Side-chain replacements in a minibinder against an SMI1/KNR4 family protein

The target is an SMI1/KNR4 family protein from Megamonas funiformis.

Target sequence: MWKYVKDLQDKNSVETFLQEHNIDLSDELIKQLKQNNGGRPSPNTIILKNGQEKVFQSLISYNEYDFVNIYDIYPLFEDSSLYPIGIDPAGNFICVEKNKSKKFIWLNHETGKQEEIINLNELDC

Starting minibinder sequence: GYTIKKEPTKQTALWGGQLRIYVTIQIKITDPNGTRKLYAVTYYSSEKKRRSFLMVDGDDVEVEVDVEEEVDEDEVEEEIEEEADLLIERIIQ

The predicted pose of the binder on its target:
């Protein structure tokens, strides 16, 4: 279940952005990003492979004027192997790898530390 | 009883050319049955000097308040600690 979803102002924003930046995501993940734009999953616990737990605050919004939006964030990731899909309450990133493995990664934005997320079932189709 | 762990952080980020400040407390609460839930209380701001509290869990009521005000960082840190303690009290009664 998703809370605080922000309806897309432009129904095509997700696909347009992905296409413009040559990002290849699964059809199911694209569906989730569109249906649940800017939303918070319930339950919202992220479990890292090292056993740590983090809070999934929200998906990054594809509406330009939302406070947490992809247009402000993606420039940080243009040269990265990671594509950002969400944030935690401390402003760290929940990402998917751009390569074929498509692992979900928690990224500490201050240190650059990365850790695999093992429990994103709703997004691991 | 309940087991409670608080993990405070203060982080800054640069998004879209704007400095954003996050002051957050993550809270892990394990109930007497061994069920564990995560919560967070956070303040964040950008150029508009915003303040928001976000109390997050899987099944409880979440409150987010967006306010515009001048930021006193010492006051924010004290207020966030108070909000975290209030949240904990509501959960454990």

All structures and outcomes here are computational: a predicted interface score, not an assay, decides each comparison.

The first candidate carries L14D/R20K and scores far below the starting design. Originally, binder L14, on the first strand, grazes target L76, while R20, on the second, lies against target F67, hydrogen-bonds to its backbone and forms a salt bridge with target D72. The candidate has no reliably predicted binding pose, so its contacts cannot be read. Aspartate puts a charge beside a hydrophobic residue and is a poor strand former, and lysine keeps arginine's charge with less hydrogen-bonding reach. The pair does not separate these effects, and the starting design remains the running best.

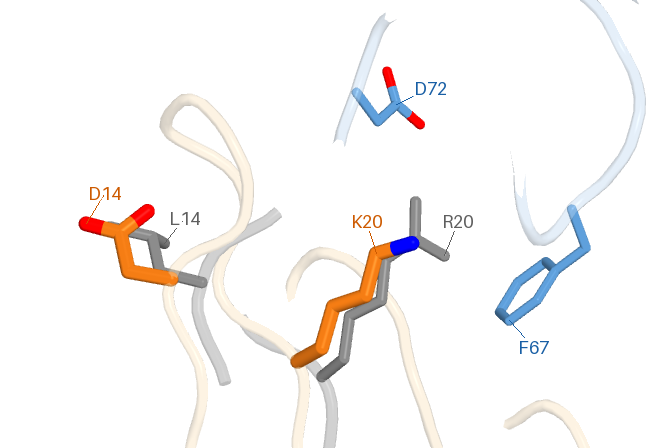
Binder replacements L14D/R20K beside target F67 and D72, with old side chains in gray, new ones in orange and target residues in blue. Here and below, any dashes link polar atoms that lie close in one sampled model; a bond that most other predictions lack is treated as absent in the text.

E62N, on the binder's fifth strand, leaves the score essentially unchanged. The glutamate forms a salt bridge with target R40, whereas the neutral, shorter asparagine rests against target Y4 and R40. Either the ion pair contributes little, as is common near solvent, or the new contact compensates. The replacement is not kept.

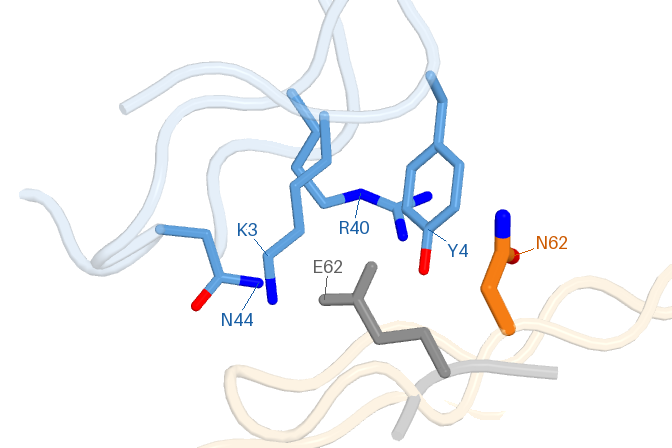
Binder replacement E62N with target K3, Y4, R40 and N44.

T12I is predicted to impair binding. Binder T12, on the first strand, uses its backbone to hydrogen-bond with target H109 and E110, and with isoleucine no dependable pose emerges. Isoleucine has the same backbone groups and is similarly branched, so the contacts do not explain the loss, although a larger, wholly nonpolar side chain may suit this polar neighborhood poorly. Threonine stays.

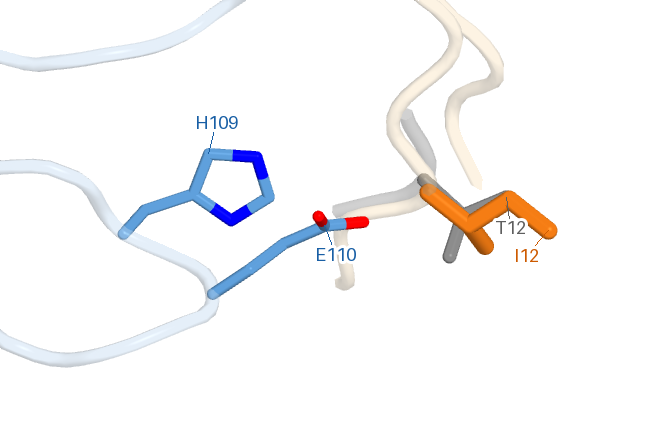
Binder replacement T12I with target H109 and E110.

With R36Q, the candidate scores about level with the running best. Binder R36, on the third strand, forms a salt bridge with target E53, which glutamine only brushes. Binder K28 on the adjacent strand now pairs with E53, suggesting that one positive residue can stand in for another. R36 is retained.

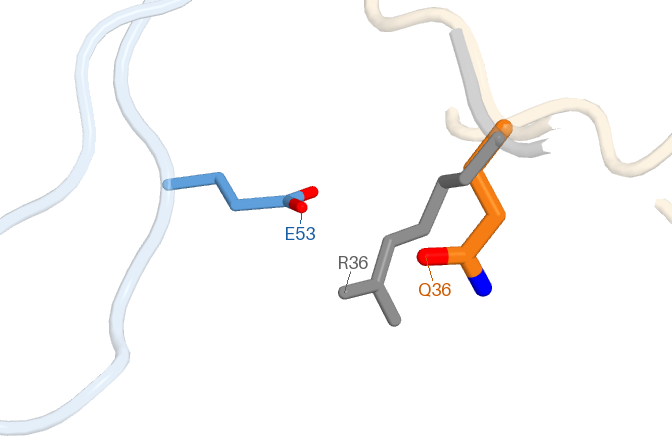
Binder replacement R36Q with target E53.

The candidate bearing Y22F is superior by the score. On the binder's second strand, either ring lies against target A90 and G91, and the candidate also gains the salt bridge from binder K28 to target E53. That bridge brought no net gain with R36Q, so it is an uncertain explanation. Alanine and glycine offer a flat surface for a ring, and the tyrosine hydroxyl makes no hydrogen bond to the target, so removing it may spare the cost of shielding a polar group from water. Y22F enters the running best.

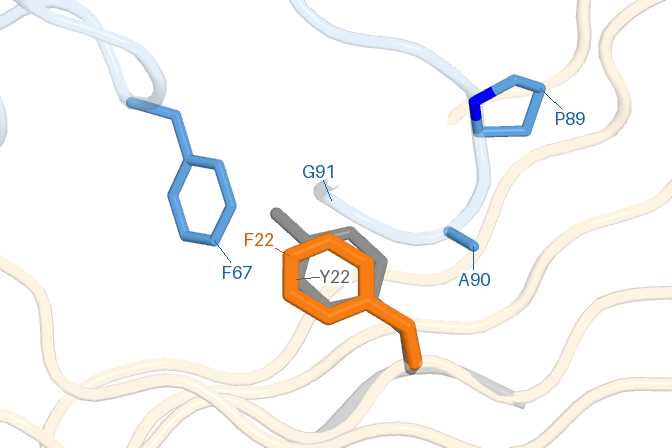
Binder replacement Y22F with target F67, P89, A90 and G91.

R20L/S46T makes no appreciable difference to predicted binding. Binder L20 still lies against target F67 but gives up arginine's hydrogen bond and its salt bridge with target D72. On the third strand, the faint contact of binder S46 with F67 disappears with threonine. The polar contacts of R20 therefore look dispensable, which casts more suspicion on L14D in the first candidate without proving it responsible. Neither replacement is adopted.

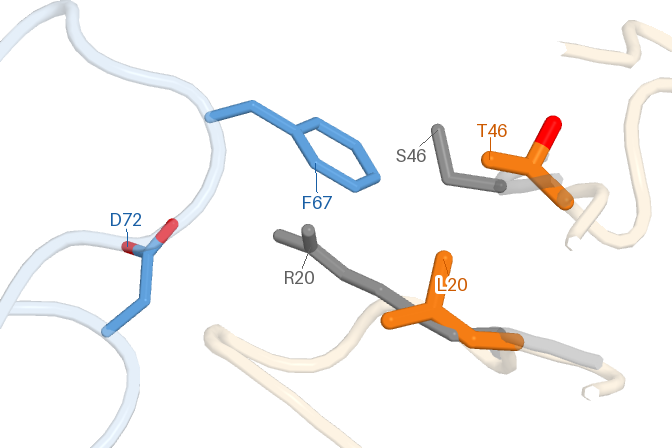
Binder replacements R20L/S46T with target F67 and D72.

F53H, on the binder's fourth strand, also scores close to the running best. The phenylalanine touches target Q57, while the smaller, more polar histidine holds no persistent contact, and binder E62 picks up its salt bridge with target R40. The ring's contact appears minor or easily offset. F53 stays.

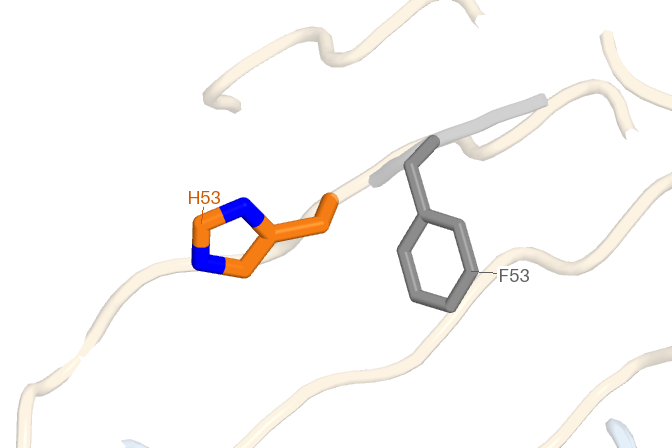
Binder replacement F53H, with the old binder laid onto the new pose and no target residue near enough to draw.

With Y44Q, the modelled interface improves greatly. Binder Y44, on the third strand, simply leans on target F67. Glutamine keeps that contact and adds hydrogen bonds to target Q57 and the backbone of target P89. Elsewhere, binder W15 comes against target D72, and binder R20 stops lying against F67. The likely advantage is that a flexible amide, both donor and acceptor, satisfies polar groups that the rigid ring leaves unengaged. The running best now carries Y22F/Y44Q.

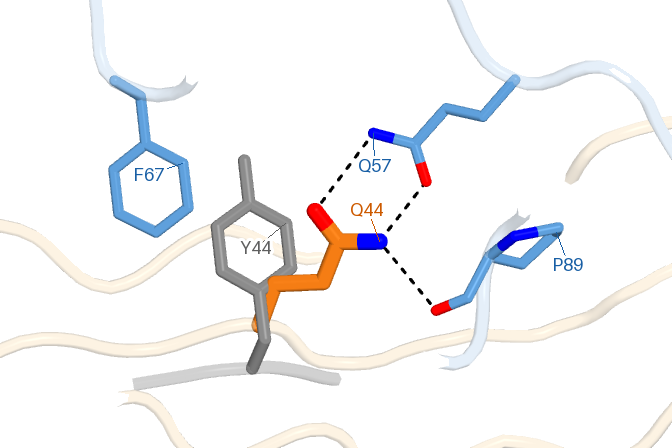
Binder replacement Y44Q with target Q57, F67 and P89.

The A13Q/D57L candidate is expected to be a stronger binder. On the first strand, binder A13 touches only target H109, whereas glutamine also reaches target F93 and hydrogen-bonds to the backbone of target G91. On the fourth strand, binder D57 skims target P43 and N44, whereas leucine settles among target R40, V55, Q57 and P89. A nonpolar side chain plausibly suits the valine, the proline and the aliphatic stems of the other two. In addition, binder F53 meets target F67, and binder D59 contacts target P43 and hydrogen-bonds to the backbone of target N44. The gain belongs to the pair, and both replacements are carried forward.

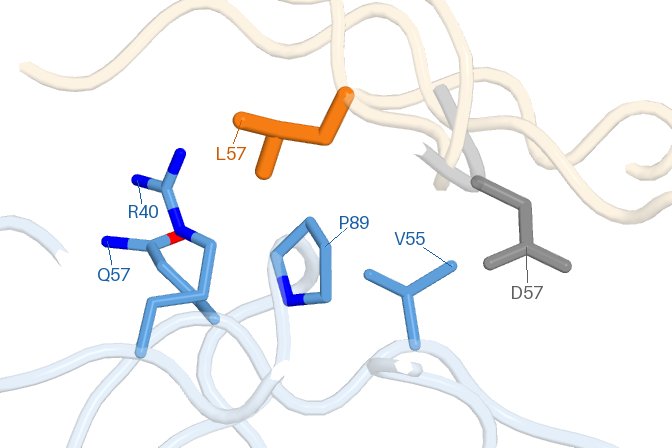
Binder replacement D57L with target R40, V55, Q57 and P89, the old binder being laid onto the new pose.

E7K/Q44N is predicted to impair binding severely, and the candidate cannot be placed on the target with confidence. Binder E7, on the first strand, lies at the fringe of target K54, so lysine there could bring like charges together. Asparagine at binder position 44 is one methylene shorter than glutamine and may fail to span target Q57 and P89. Yet the tyrosine designs had a pose without those hydrogen bonds, so their loss alone is an incomplete explanation. Both replacements are discarded.

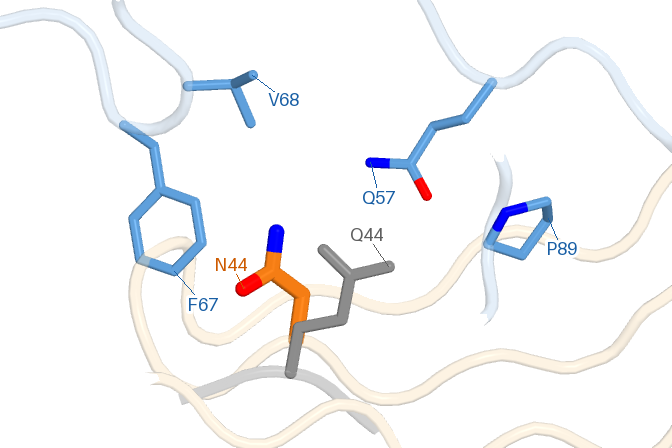
Binder replacement Q44N with target Q57, F67, V68 and P89, the variant being laid onto the earlier design's pose.

E7M/G16M is inferior to the running best by the score. Binder M7 loses the glutamate's slight contact with target K54. In a binder loop, G16 makes a backbone-to-backbone hydrogen bond with target D72, and methionine instead lies against target P75. Binder A40 gains contact with target V55, but binder Q13 leaves target F93 and binder E62 loses a hydrogen bond to target Y4. Glycine may allow a loop shape that other residues resist, though E7M could share the blame. The running best is unchanged.

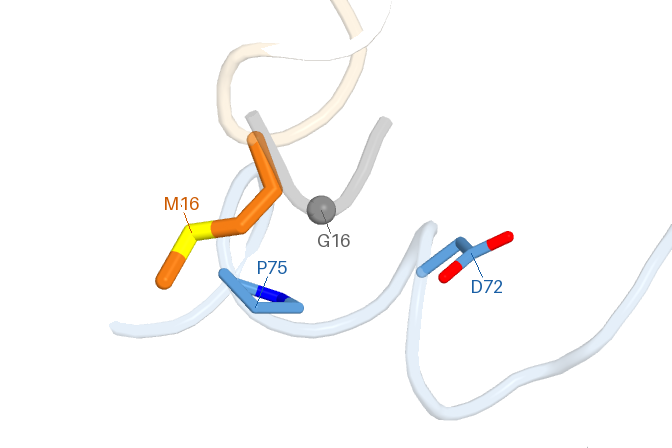
Binder replacement G16M with target D72 and P75.

I80V has no evident effect on the score. This position is in the binder's helix, where neither side chain keeps contact with the target, and the loss of one carbon seems to be tolerated. I80 is retained.

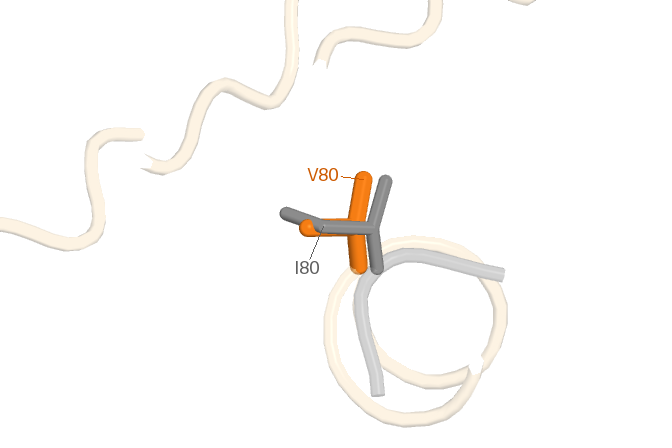
Binder replacement I80V, with no target residue near enough to draw.

Under F22G/Y39R, the modelled interface deteriorates sharply. Glycine removes the binder ring that covers target A90 and G91, while position 39, on the third strand, only grazes target V55 as either tyrosine or arginine. Binder Q11 trades its hydrogen bond to target N92 for one to H109, and binder Q13 loses its hold on target G91 and F93. Binder W15 gains contact with target L76. A gap at position 22 and a floppier strand are plausible causes, although Y39R is not tested alone. Neither is kept.

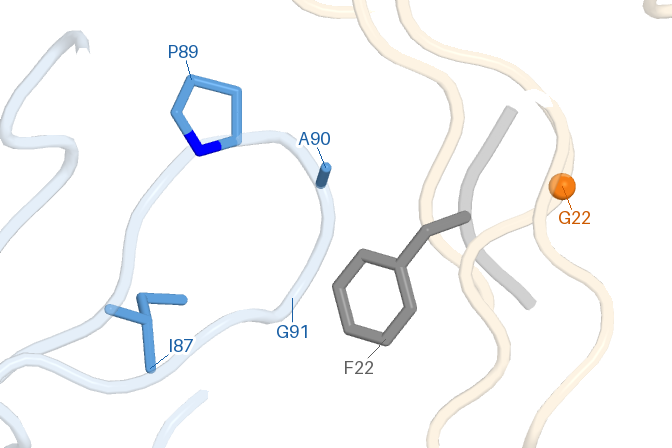
Binder replacement F22G with target I87, P89, A90 and G91.

L57M scores on a par with the running best. Binder M57 touches the same target residues as leucine: R40, V55, Q57 and P89. This patch seems to ask for nonpolar bulk of about this size more than for an exact shape. Leucine remains.

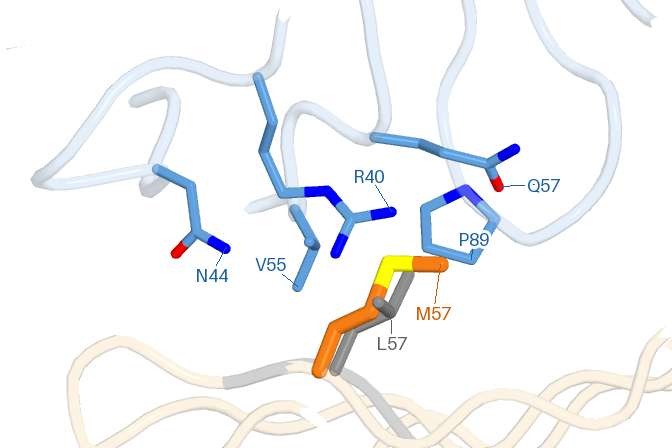
Binder replacement L57M with target R40, N44, V55, Q57 and P89.

The Q44Y/L57D candidate, which restores two starting residues, is expected to be a much weaker binder. Binder Y44 leans on target F67 without the hydrogen bonds to target Q57 and P89, and binder D57 makes no lasting contact. Binder R20 returns to F67, but binder Q11 loses its hydrogen bond to target A90, S46 leaves target F67, and D59 leaves target P43. The result agrees with the earlier gain from Y44Q, though it does not isolate position 57. It also shows that Q13, still present, cannot make up for both reversions, which are rejected.

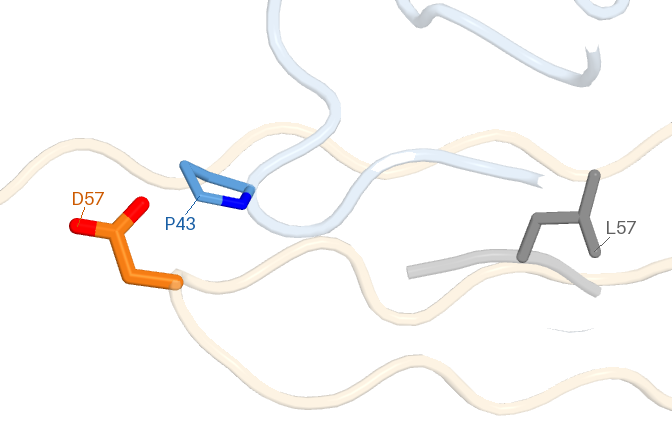
Binder replacement L57D with target P43, the old binder being laid onto the new pose.

Q44E/M55F scores below the running best. Binder E44 keeps the hydrogen bond to target Q57 and touches target F67, as does binder R20, but the bond to the backbone of target P89 is gone. This fits the chemistry: proline's backbone offers only a carbonyl acceptor, and a charged glutamate has no hydrogen to donate. On the fourth strand, binder M55 lightly touches target R40 and Q57, and phenylalanine only Q57. The missing donor is a likely cause, though M55F may contribute, and neither replacement is kept.

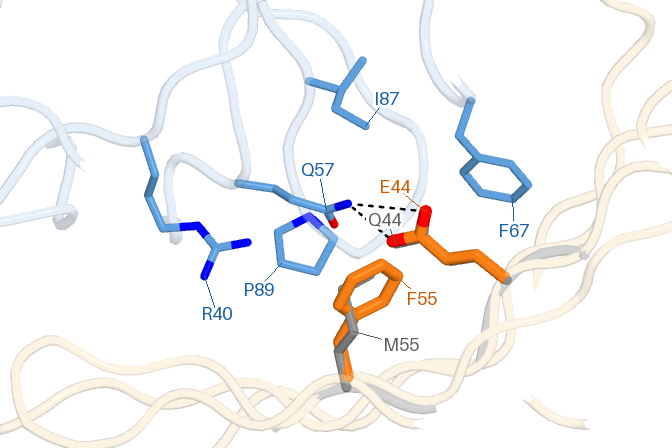
Binder replacements Q44E/M55F with target R40, Q57, F67, I87 and P89.

The best design overall carries A13Q/Y22F/Y44Q/D57L. It scores far above the starting design, and its interface is predicted with confidence.

Final sequence: GYTIKKEPTKQTQLWGGQLRIFVTIQIKITDPNGTRKLYAVTYQSSEKKRRSFLMVLGDDVEVEVDVEEEVDEDEVEEEIEEEADLLIERIIQ

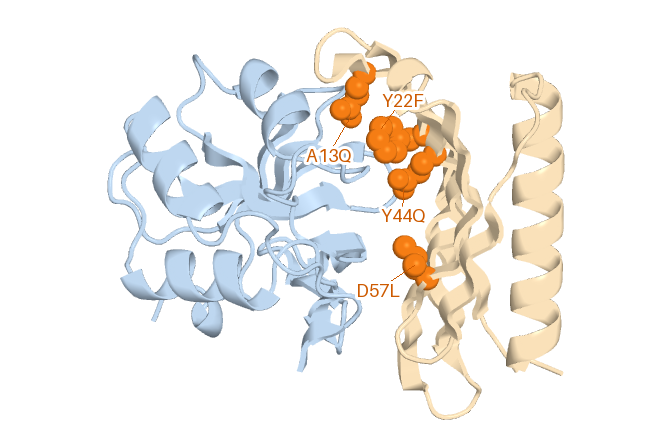
The whole final complex, with the target in pale blue, the binder in pale orange and the side chains that differ from the start as orange spheres.

For this target, the predictions favor a binder whose strands cover P89, A90 and G91 with nonpolar surface while hydrogen-bonding to their backbone. The clearest preferences are glutamine at binder position 44, long enough to link target Q57 and P89 and able to donate a hydrogen bond, and phenylalanine over tyrosine at position 22. Leucine or methionine suits binder position 57, against target R40, V55, Q57 and P89, and glutamine at 13 is favored in combination with the leucine. Binder Q11, T24 and T42 add further hydrogen bonds to the target backbone, and W15 covers target V68, I73, I87 and F93, though none of these is varied.

The predictions argue against isoleucine at binder position 12 and tyrosine at 44. On evidence from paired replacements only, they also discourage asparagine or glutamate at 44, aspartate at 14 or 57, glycine at 22, and giving up E7 or G16. The salt bridges from binder positions 20, 36 and 62 each appear replaceable, so the modelled interface rewards well-placed amides and fitted nonpolar side chains more than any one charge pair.